Side-chain replacements in a minibinder against a BsuPI domain protein

How can a small helical protein grip a surface where oily side chains lie among charged ones? Burying the oily groups is favorable, but covering a charge costs energy unless a partner replaces the water it loses. That is the problem posed by this site on the intracellular proteinase inhibitor BsuPI domain-containing protein from Methanomethylovorans. Every structure and effect reported here comes from computer prediction, and none from measurement.

The target sequence: MKILSYVLMYSLLLLSIFNTGCTDIIDGESSNQNLENTPELNLTIVPEKTDLEEGETSYIHLTLTNIGNYSLNVWKMEPQISYDISFRSLADNSSANYICPVISRPALTNEFVAELKTGESLNSTFNSNCWVLNPGEYMLSAVYHTAGGERISKPYWRGEVRSNEVLIEVQDTKNNITTPSLIDPPQMRS

The starting binder, 89 residues long: PRLSDEQERLVQALKDTYRSPLRPPEENAARAARILARYVFRRRGEISPEVAAEMVEEVEEVMSPRDREVFRRAFAEEMEESERRWRAQ

This is the structural model for those sequences.
Amino acid sequence: MKILSYVLMYSLLLLSIFNTGCTDIIDGESSNQNLENTPELNLTIVPEKTDLEEGETSYIHLTLTNIGNYSLNVWKMEPQISYDISFRSLADNSSANYICPVISRPALTNEFVAELKTGESLNSTFNSNCWVLNPGEYMLSAVYHTAGGERISKPYWRGEVRSNEVLIEVQDTKNNITTPSLIDPPQMRS
Amino acid sequence: PRLSDEQERLVQALKDTYRSPLRPPEENAARAARILARYVFRRRGEISPEVAAEMVEEVEEVMSPRDREVFRRAFAEEMEESERRWRAQ
């Protein structure tokens, strides 16, 4: 379909929306989507770098915060125990392979439980080097959970918290000969 | 048109990319545009132009008018580049 490609059609569609002159003036706010259900914990993931060359790694910061009105007993932040990390490829929706040792899960005891007061946070920092990130785009996210604590006698918060999602770009080092396409208009590259 | 849960999460992540303090906002707008364009191009038989336009509009909501112009130009340019790469394989 050389005459009417999806690329041209998408471009024309965007231009016609811009050129309609139709002003949807009022209330650009998407709306108040959250119901009155108040979450107790928030999980935030922040990589130090979001634009990587192939083979380059980034430190990643994970923060669990008590955003509720009461102190909570929570699990300490431990990889593969209380949280899991995902780099999901936007190309095919697959998860990047994890290549570091899988830990043997110990029997958790009350020592794994910590009090988290309102407004306090627990932090974990790790490196992206445990995941194979081929060139492409990925959605980075984390899940914190308190599953599998049968030997913990202390009461603790039970559930699952998903983090925000962060886009990570991994550049092909061969195609990074000169990166004029980041600043200059696209050039023919056949 | 209704976005899927995956598409809604991508839109939110692109808004957050634009808001990042790591780069000037016009550079963030161009990055967000290129990512969205590649996503849409890879799914060109699955995502209708109307759905793609809705995603563009939602991401643009958080941008200044100047940065929207940068975003739209970068999106269109990346769609063209994606087609050129696909045809050259």

Each step makes one replacement in the baseline, the best design so far.

1. The binder's E54, in helix 3, has no lasting contact with the target. Does E54R do anything to binding at all? Not really; it is predicted to be neutral, and the baseline stands. The arginine only grazes the target's D24, while the binder's P49 and A53 lose touch with the target's M9 and L13. The reversed charge seems to find no firm partner.

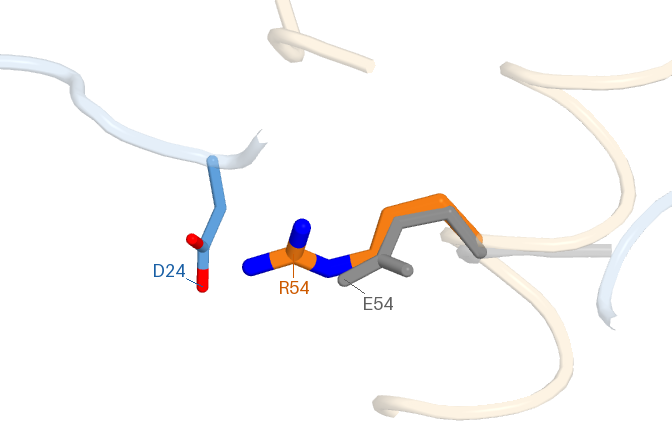
E54R near the target's D24, with the old side chain gray, the new one orange and target residues blue. Throughout, dashed lines are the polar contacts of just the one model drawn; some don't hold up in repeat predictions, and the text doesn't count them.

2. The binder's V56, also in helix 3, rests against the target's L14. Could V56I weaken the interaction? Unlikely; predicted binding stays similar, so valine remains. Isoleucine keeps L14 and, being one carbon larger, also reaches the target's F18. Extra hydrophobic contact here apparently counts for little.

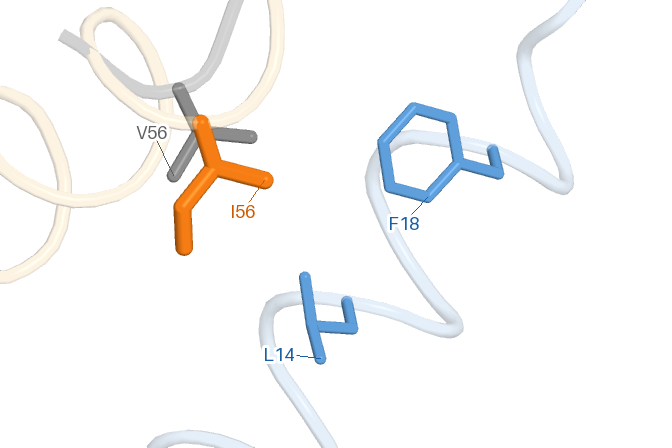
V56I with the target's L14 and F18.

3. In helix 2, the binder's R44 lies against the target's Y6. Is R44A an upgrade? No, the prediction is more of a sidegrade, and it is not kept. Alanine still touches Y6, though the binder shifts and its R72 and E80 leave the target's F18 and V7. Neither arginine's length nor its charge appears necessary here.

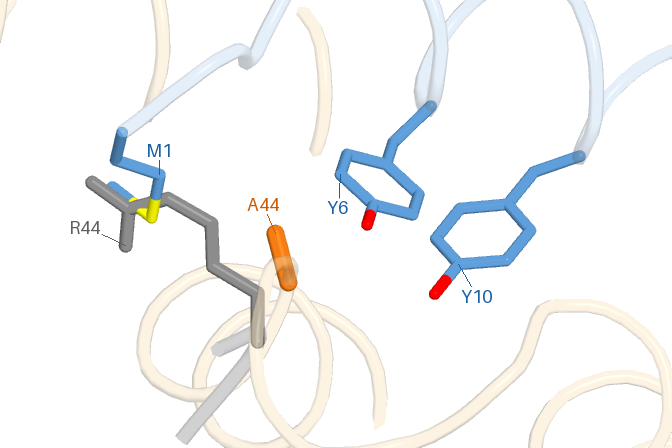
R44A with the target's M1, Y6 and Y10.

4. The binder's A30, in helix 2, makes no consistent contact. How does the A30R variant bind compared with the baseline? It is predicted to bind more tightly and becomes the new baseline. The arginine finds no regular partner either. The binder repositions: its V56 and F75 leave the target's L14, and its E83 loses a hydrogen bond to the target's S5. Added positive charge might suit this acidic target, but the contacts do not explain the gain.

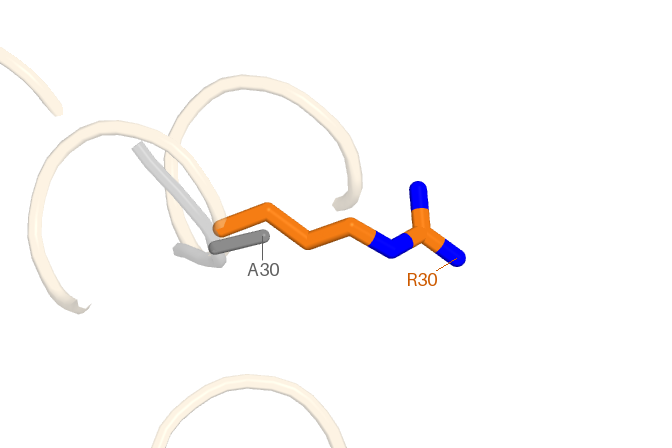
A30R, with no target residue close enough to draw.

5. The binder's I35, in helix 2, sits against the target's strand residues E137 and L167. How does I35A look for binding? Very poor; predicted binding deteriorates sharply, and isoleucine stays. The variant cannot be placed on the target with confidence. A lone methyl group probably leaves a hollow where the branched side chain covered L167.

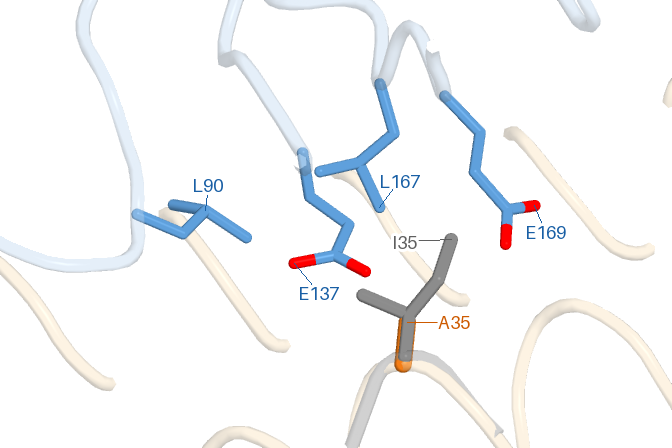
I35A laid onto the earlier design's pose, with the target's L90, E137, L167 and E169.

6. The binder's P24, in the loop before helix 2, has no regular partner on the target. Does P24T do anything to binding? Yes, it strengthens predicted binding and joins the baseline. The binder settles a little differently, yet threonine makes no lasting contact itself. Removing proline's ring may let the loop take a more suitable shape, though no contact demonstrates this.

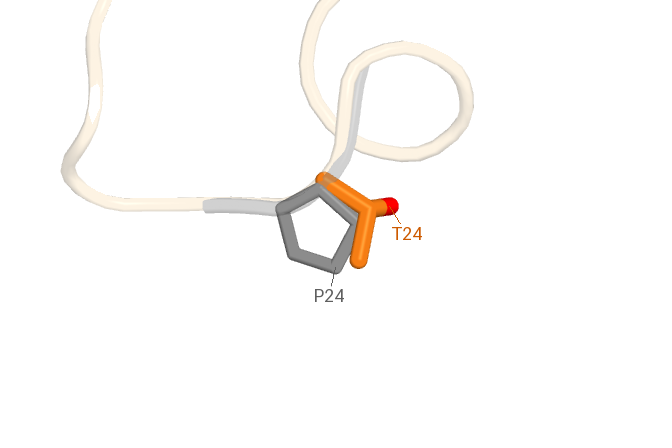
P24T, with no target residue near enough to show.

7. In a baseline now carrying A30R and P24T, the binder's E54 still has no stable contact. Could E54R weaken the interaction in this setting? Unlikely; computed binding is about the same, and glutamate stays. The arginine engages nothing consistently, which suggests that this position tolerates either charge.

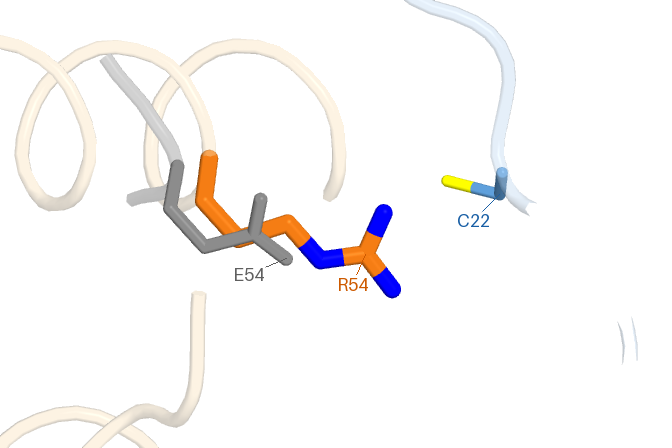
E54R with the target's C22.

8. The binder's E60, further along helix 3, also lacks a lasting contact. Is E60L an upgrade? No, it is a predicted sidegrade and is set aside. Leucine gains no partner. Elsewhere, the binder's E57 meets the target's I17, and the binder's R31 stops resting against the target's E169. A hydrophobic side chain presumably offers little without a surface to cover.

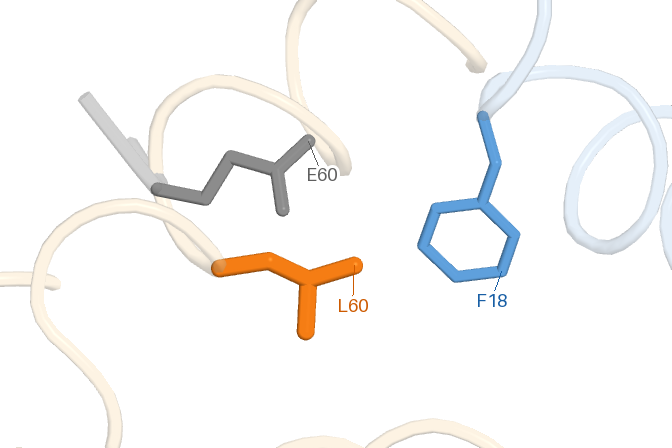
E60L with the target's F18.

9. The binder's I35 now touches the target's E137, L167 and E169. How does the I35V variant compare with the baseline? It is predicted to bind more weakly, so isoleucine is retained. Valine keeps E137 and L167 but misses E169. The binder's L10 and A13 also come away from L167, and its E6 loses a hydrogen bond to the target's N93. Together with step 5, this suggests that size matters: losing one carbon loosens the fit, and losing three does far more harm.

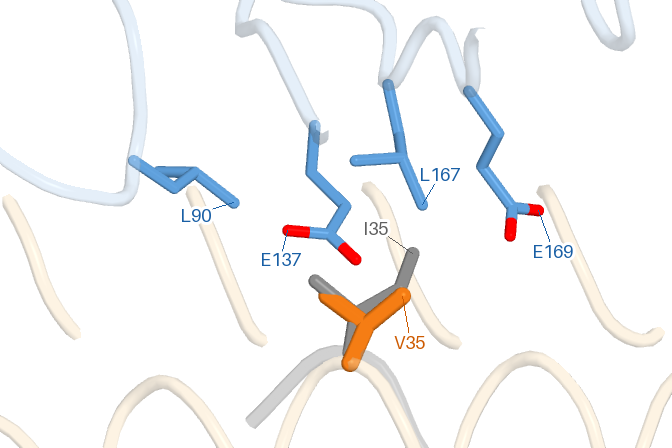
I35V with the target's L90, E137, L167 and E169.

10. In helix 4, the binder's E83 lies against the target's I3. How does E83L look for binding? Poor; modelled binding deteriorates, and the replacement is dropped. Leucine holds no contact, and the binder shifts, bringing its L10 against the target's L90. Leucine might seem a natural neighbor for I3, but that pairing does not form. The contacts leave the cause of the decline unclear.

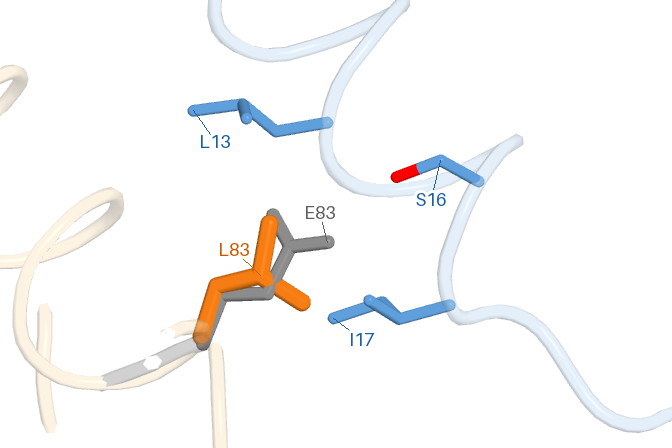
E83L with the target's L13, S16 and I17.

11. The binder's A13, in helix 1, nestles against the target's M139 and L167. Does A13I do anything to binding? Yes, it greatly weakens predicted binding, and alanine stays. No reliable binding arrangement emerges. Although both neighbors are hydrophobic, the helix probably approaches them so closely that a bulky, branched side chain has no room.

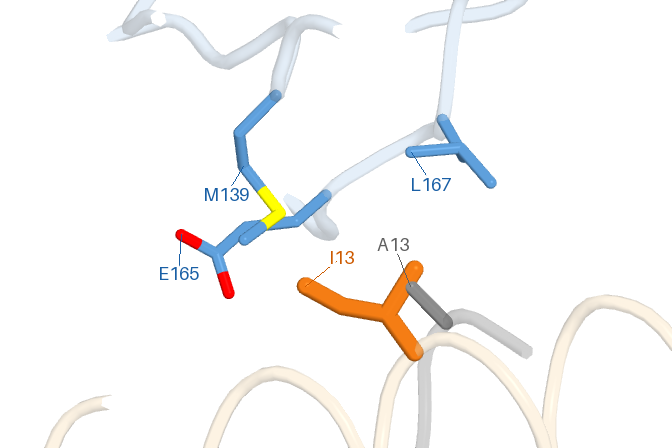
A13I with the target's M139, E165 and L167.

12. The binder's A76, in helix 4, has no persistent contact. Could A76E weaken the interaction? Unlikely; binding is expected to stay similar, and the baseline is unchanged. Glutamate finds no partner, and the binder's R31 loses its packing against the target's E169. The new charge probably remains in water, where it costs little.

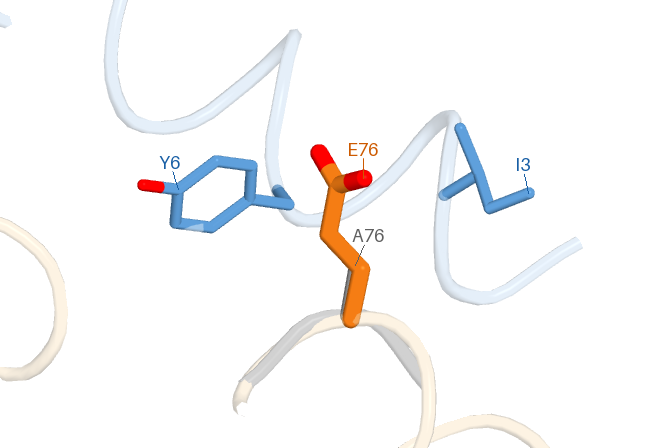
A76E with the target's I3 and Y6.

13. The binder's R31, in helix 2, hydrogen-bonds to the backbone of the target's T50 and lies against D51 and E169, forming salt bridges with both. Is R31H an upgrade? No, it is a predicted downgrade, and arginine stays. Histidine hydrogen-bonds to D51 and E169 and still rests against E169, but the salt bridges and the T50 bond disappear. So does the bridge from the binder's R34 to E169. Shorter and mostly uncharged, histidine seems only a partial substitute among these carboxylates.

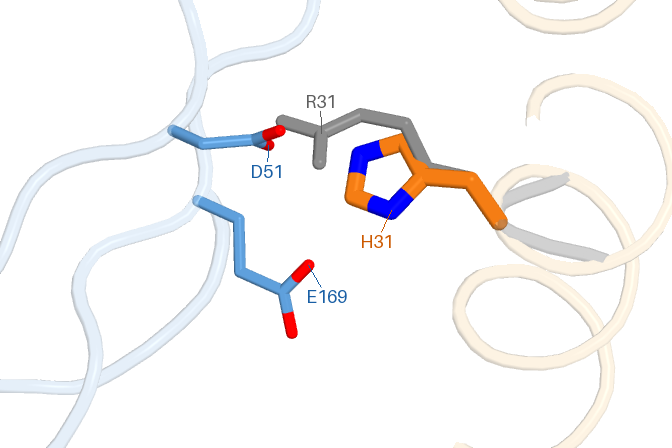
R31H with the target's D51 and E169.

14. The binder's loop residue R23 hydrogen-bonds to the target's T50. How does the R23H variant compare with the baseline? It is predicted to bind more tightly and is carried forward. Histidine merely brushes the target's T50 and D51. The binder's E6 loses its hydrogen bond to N93, and its R31 loses packing against E169. A more compact residue may suit the loop, but these contacts do not account for the improvement.

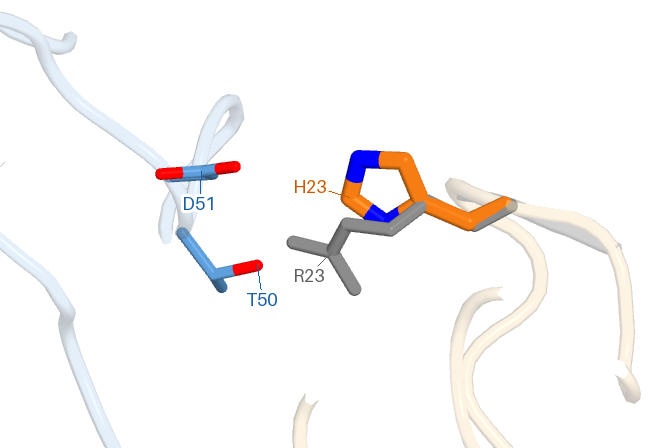
R23H with the target's T50 and D51.

15. The binder's R42, in helix 2, touches the target's A91 and forms a salt bridge with E137. How does R42Y look for binding? Unremarkable, with predicted binding about unchanged, so it is not adopted. Tyrosine keeps A91 but gives up the bridge. As the binder shifts, its L10 meets the target's L90, its R38 presses against E137, and its R43 hydrogen-bonds to the backbone of A91. These gains may offset the lost charge pair.

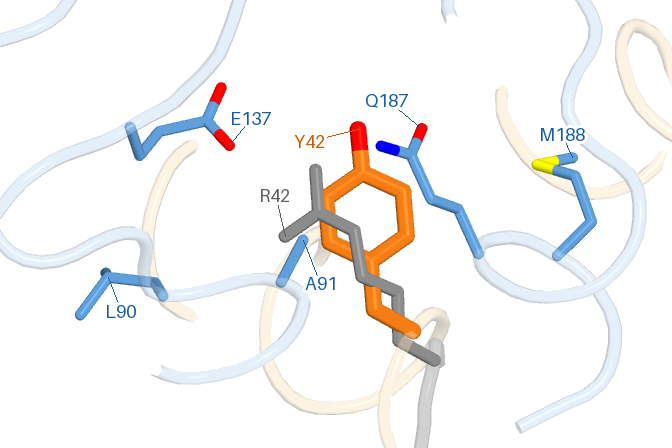
R42Y with the target's L90, A91, E137, Q187 and M188.

16. The binder's R31 now hydrogen-bonds to the target's T50, including its backbone, and forms a salt bridge with E169. Does R31T do anything to binding? Yes, it weakens predicted binding severely and is discarded. Threonine makes no lasting contact, and the binder adopts a different orientation. Histidine could still reach the carboxylates in step 13, whereas threonine is probably too short. Both results suggest a need for reach and positive charge.

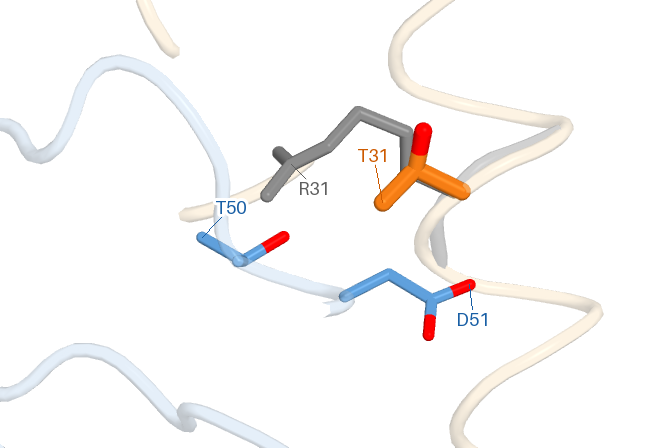
R31T with the target's T50 and D51.

17. The binder's R43, in helix 2, hydrogen-bonds to the backbone of the target's L90. Could R43H weaken the interaction? Unlikely; predicted binding stays similar, and the baseline keeps arginine. Histidine also bonds to that backbone, so a hydrogen-bonding group seems sufficient without a full charge.

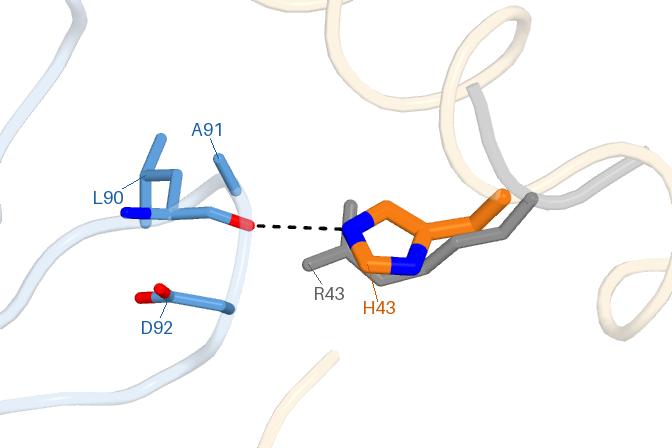
R43H with the target's L90, A91 and D92.

The best design overall comes from step 14 and carries R23H, P24T and A30R. Its modelled interface is confident, and it is predicted to bind far better than the start.

Its sequence: PRLSDEQERLVQALKDTYRSPLHTPEENARRAARILARYVFRRRGEISPEVAAEMVEEVEEVMSPRDREVFRRAFAEEMEESERRWRAQ

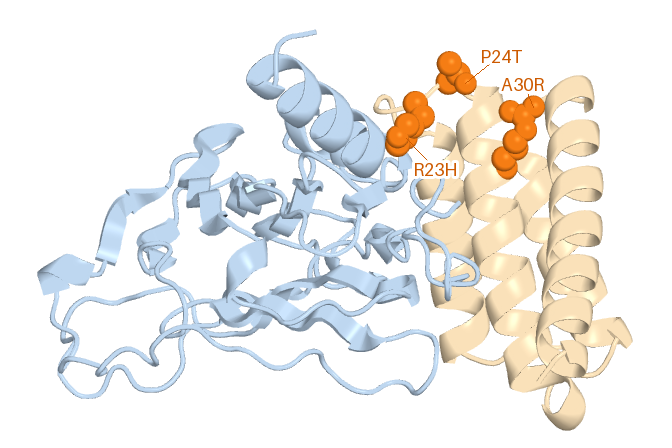
The final complex, with the target pale blue, the binder pale orange and side chains that differ from the start as orange spheres.

What does this target want from a binder? The predictions favor a closely fitted hydrophobic center. The binder's L10 and A13 cover the target's M139 and L167, and its L14 and I35 also meet L167. Position 13 appears to need a small side chain, and position 35 the full bulk of isoleucine.

Around that center, the predictions favor long, positive side chains facing the target's carboxylates. The binder's R31, which also bonds to the target's T50, has the strongest support. It shares E169 with the binder's R34 and R38, while R38 and R42 pair with E137, and R9 with E165. Of these, R9, R34 and R38 are untested, and R42 tolerates tyrosine. Position 43 accepts arginine or histidine against the target's L90 backbone.

The binder's loop adds contacts through P21, against the target's Y6 and Y10, and L22, against Y6, K49 and T50. The favored H23, T24 and R30 lie nearby in sequence but make no firm contacts, so their benefit may be indirect. Helices 3 and 4 hold no lasting contacts in the final model, and no replacement there brings a predicted gain. The changes to avoid are bulk at 13, a smaller residue at 35, a short or neutral one at 31, and leucine at 83.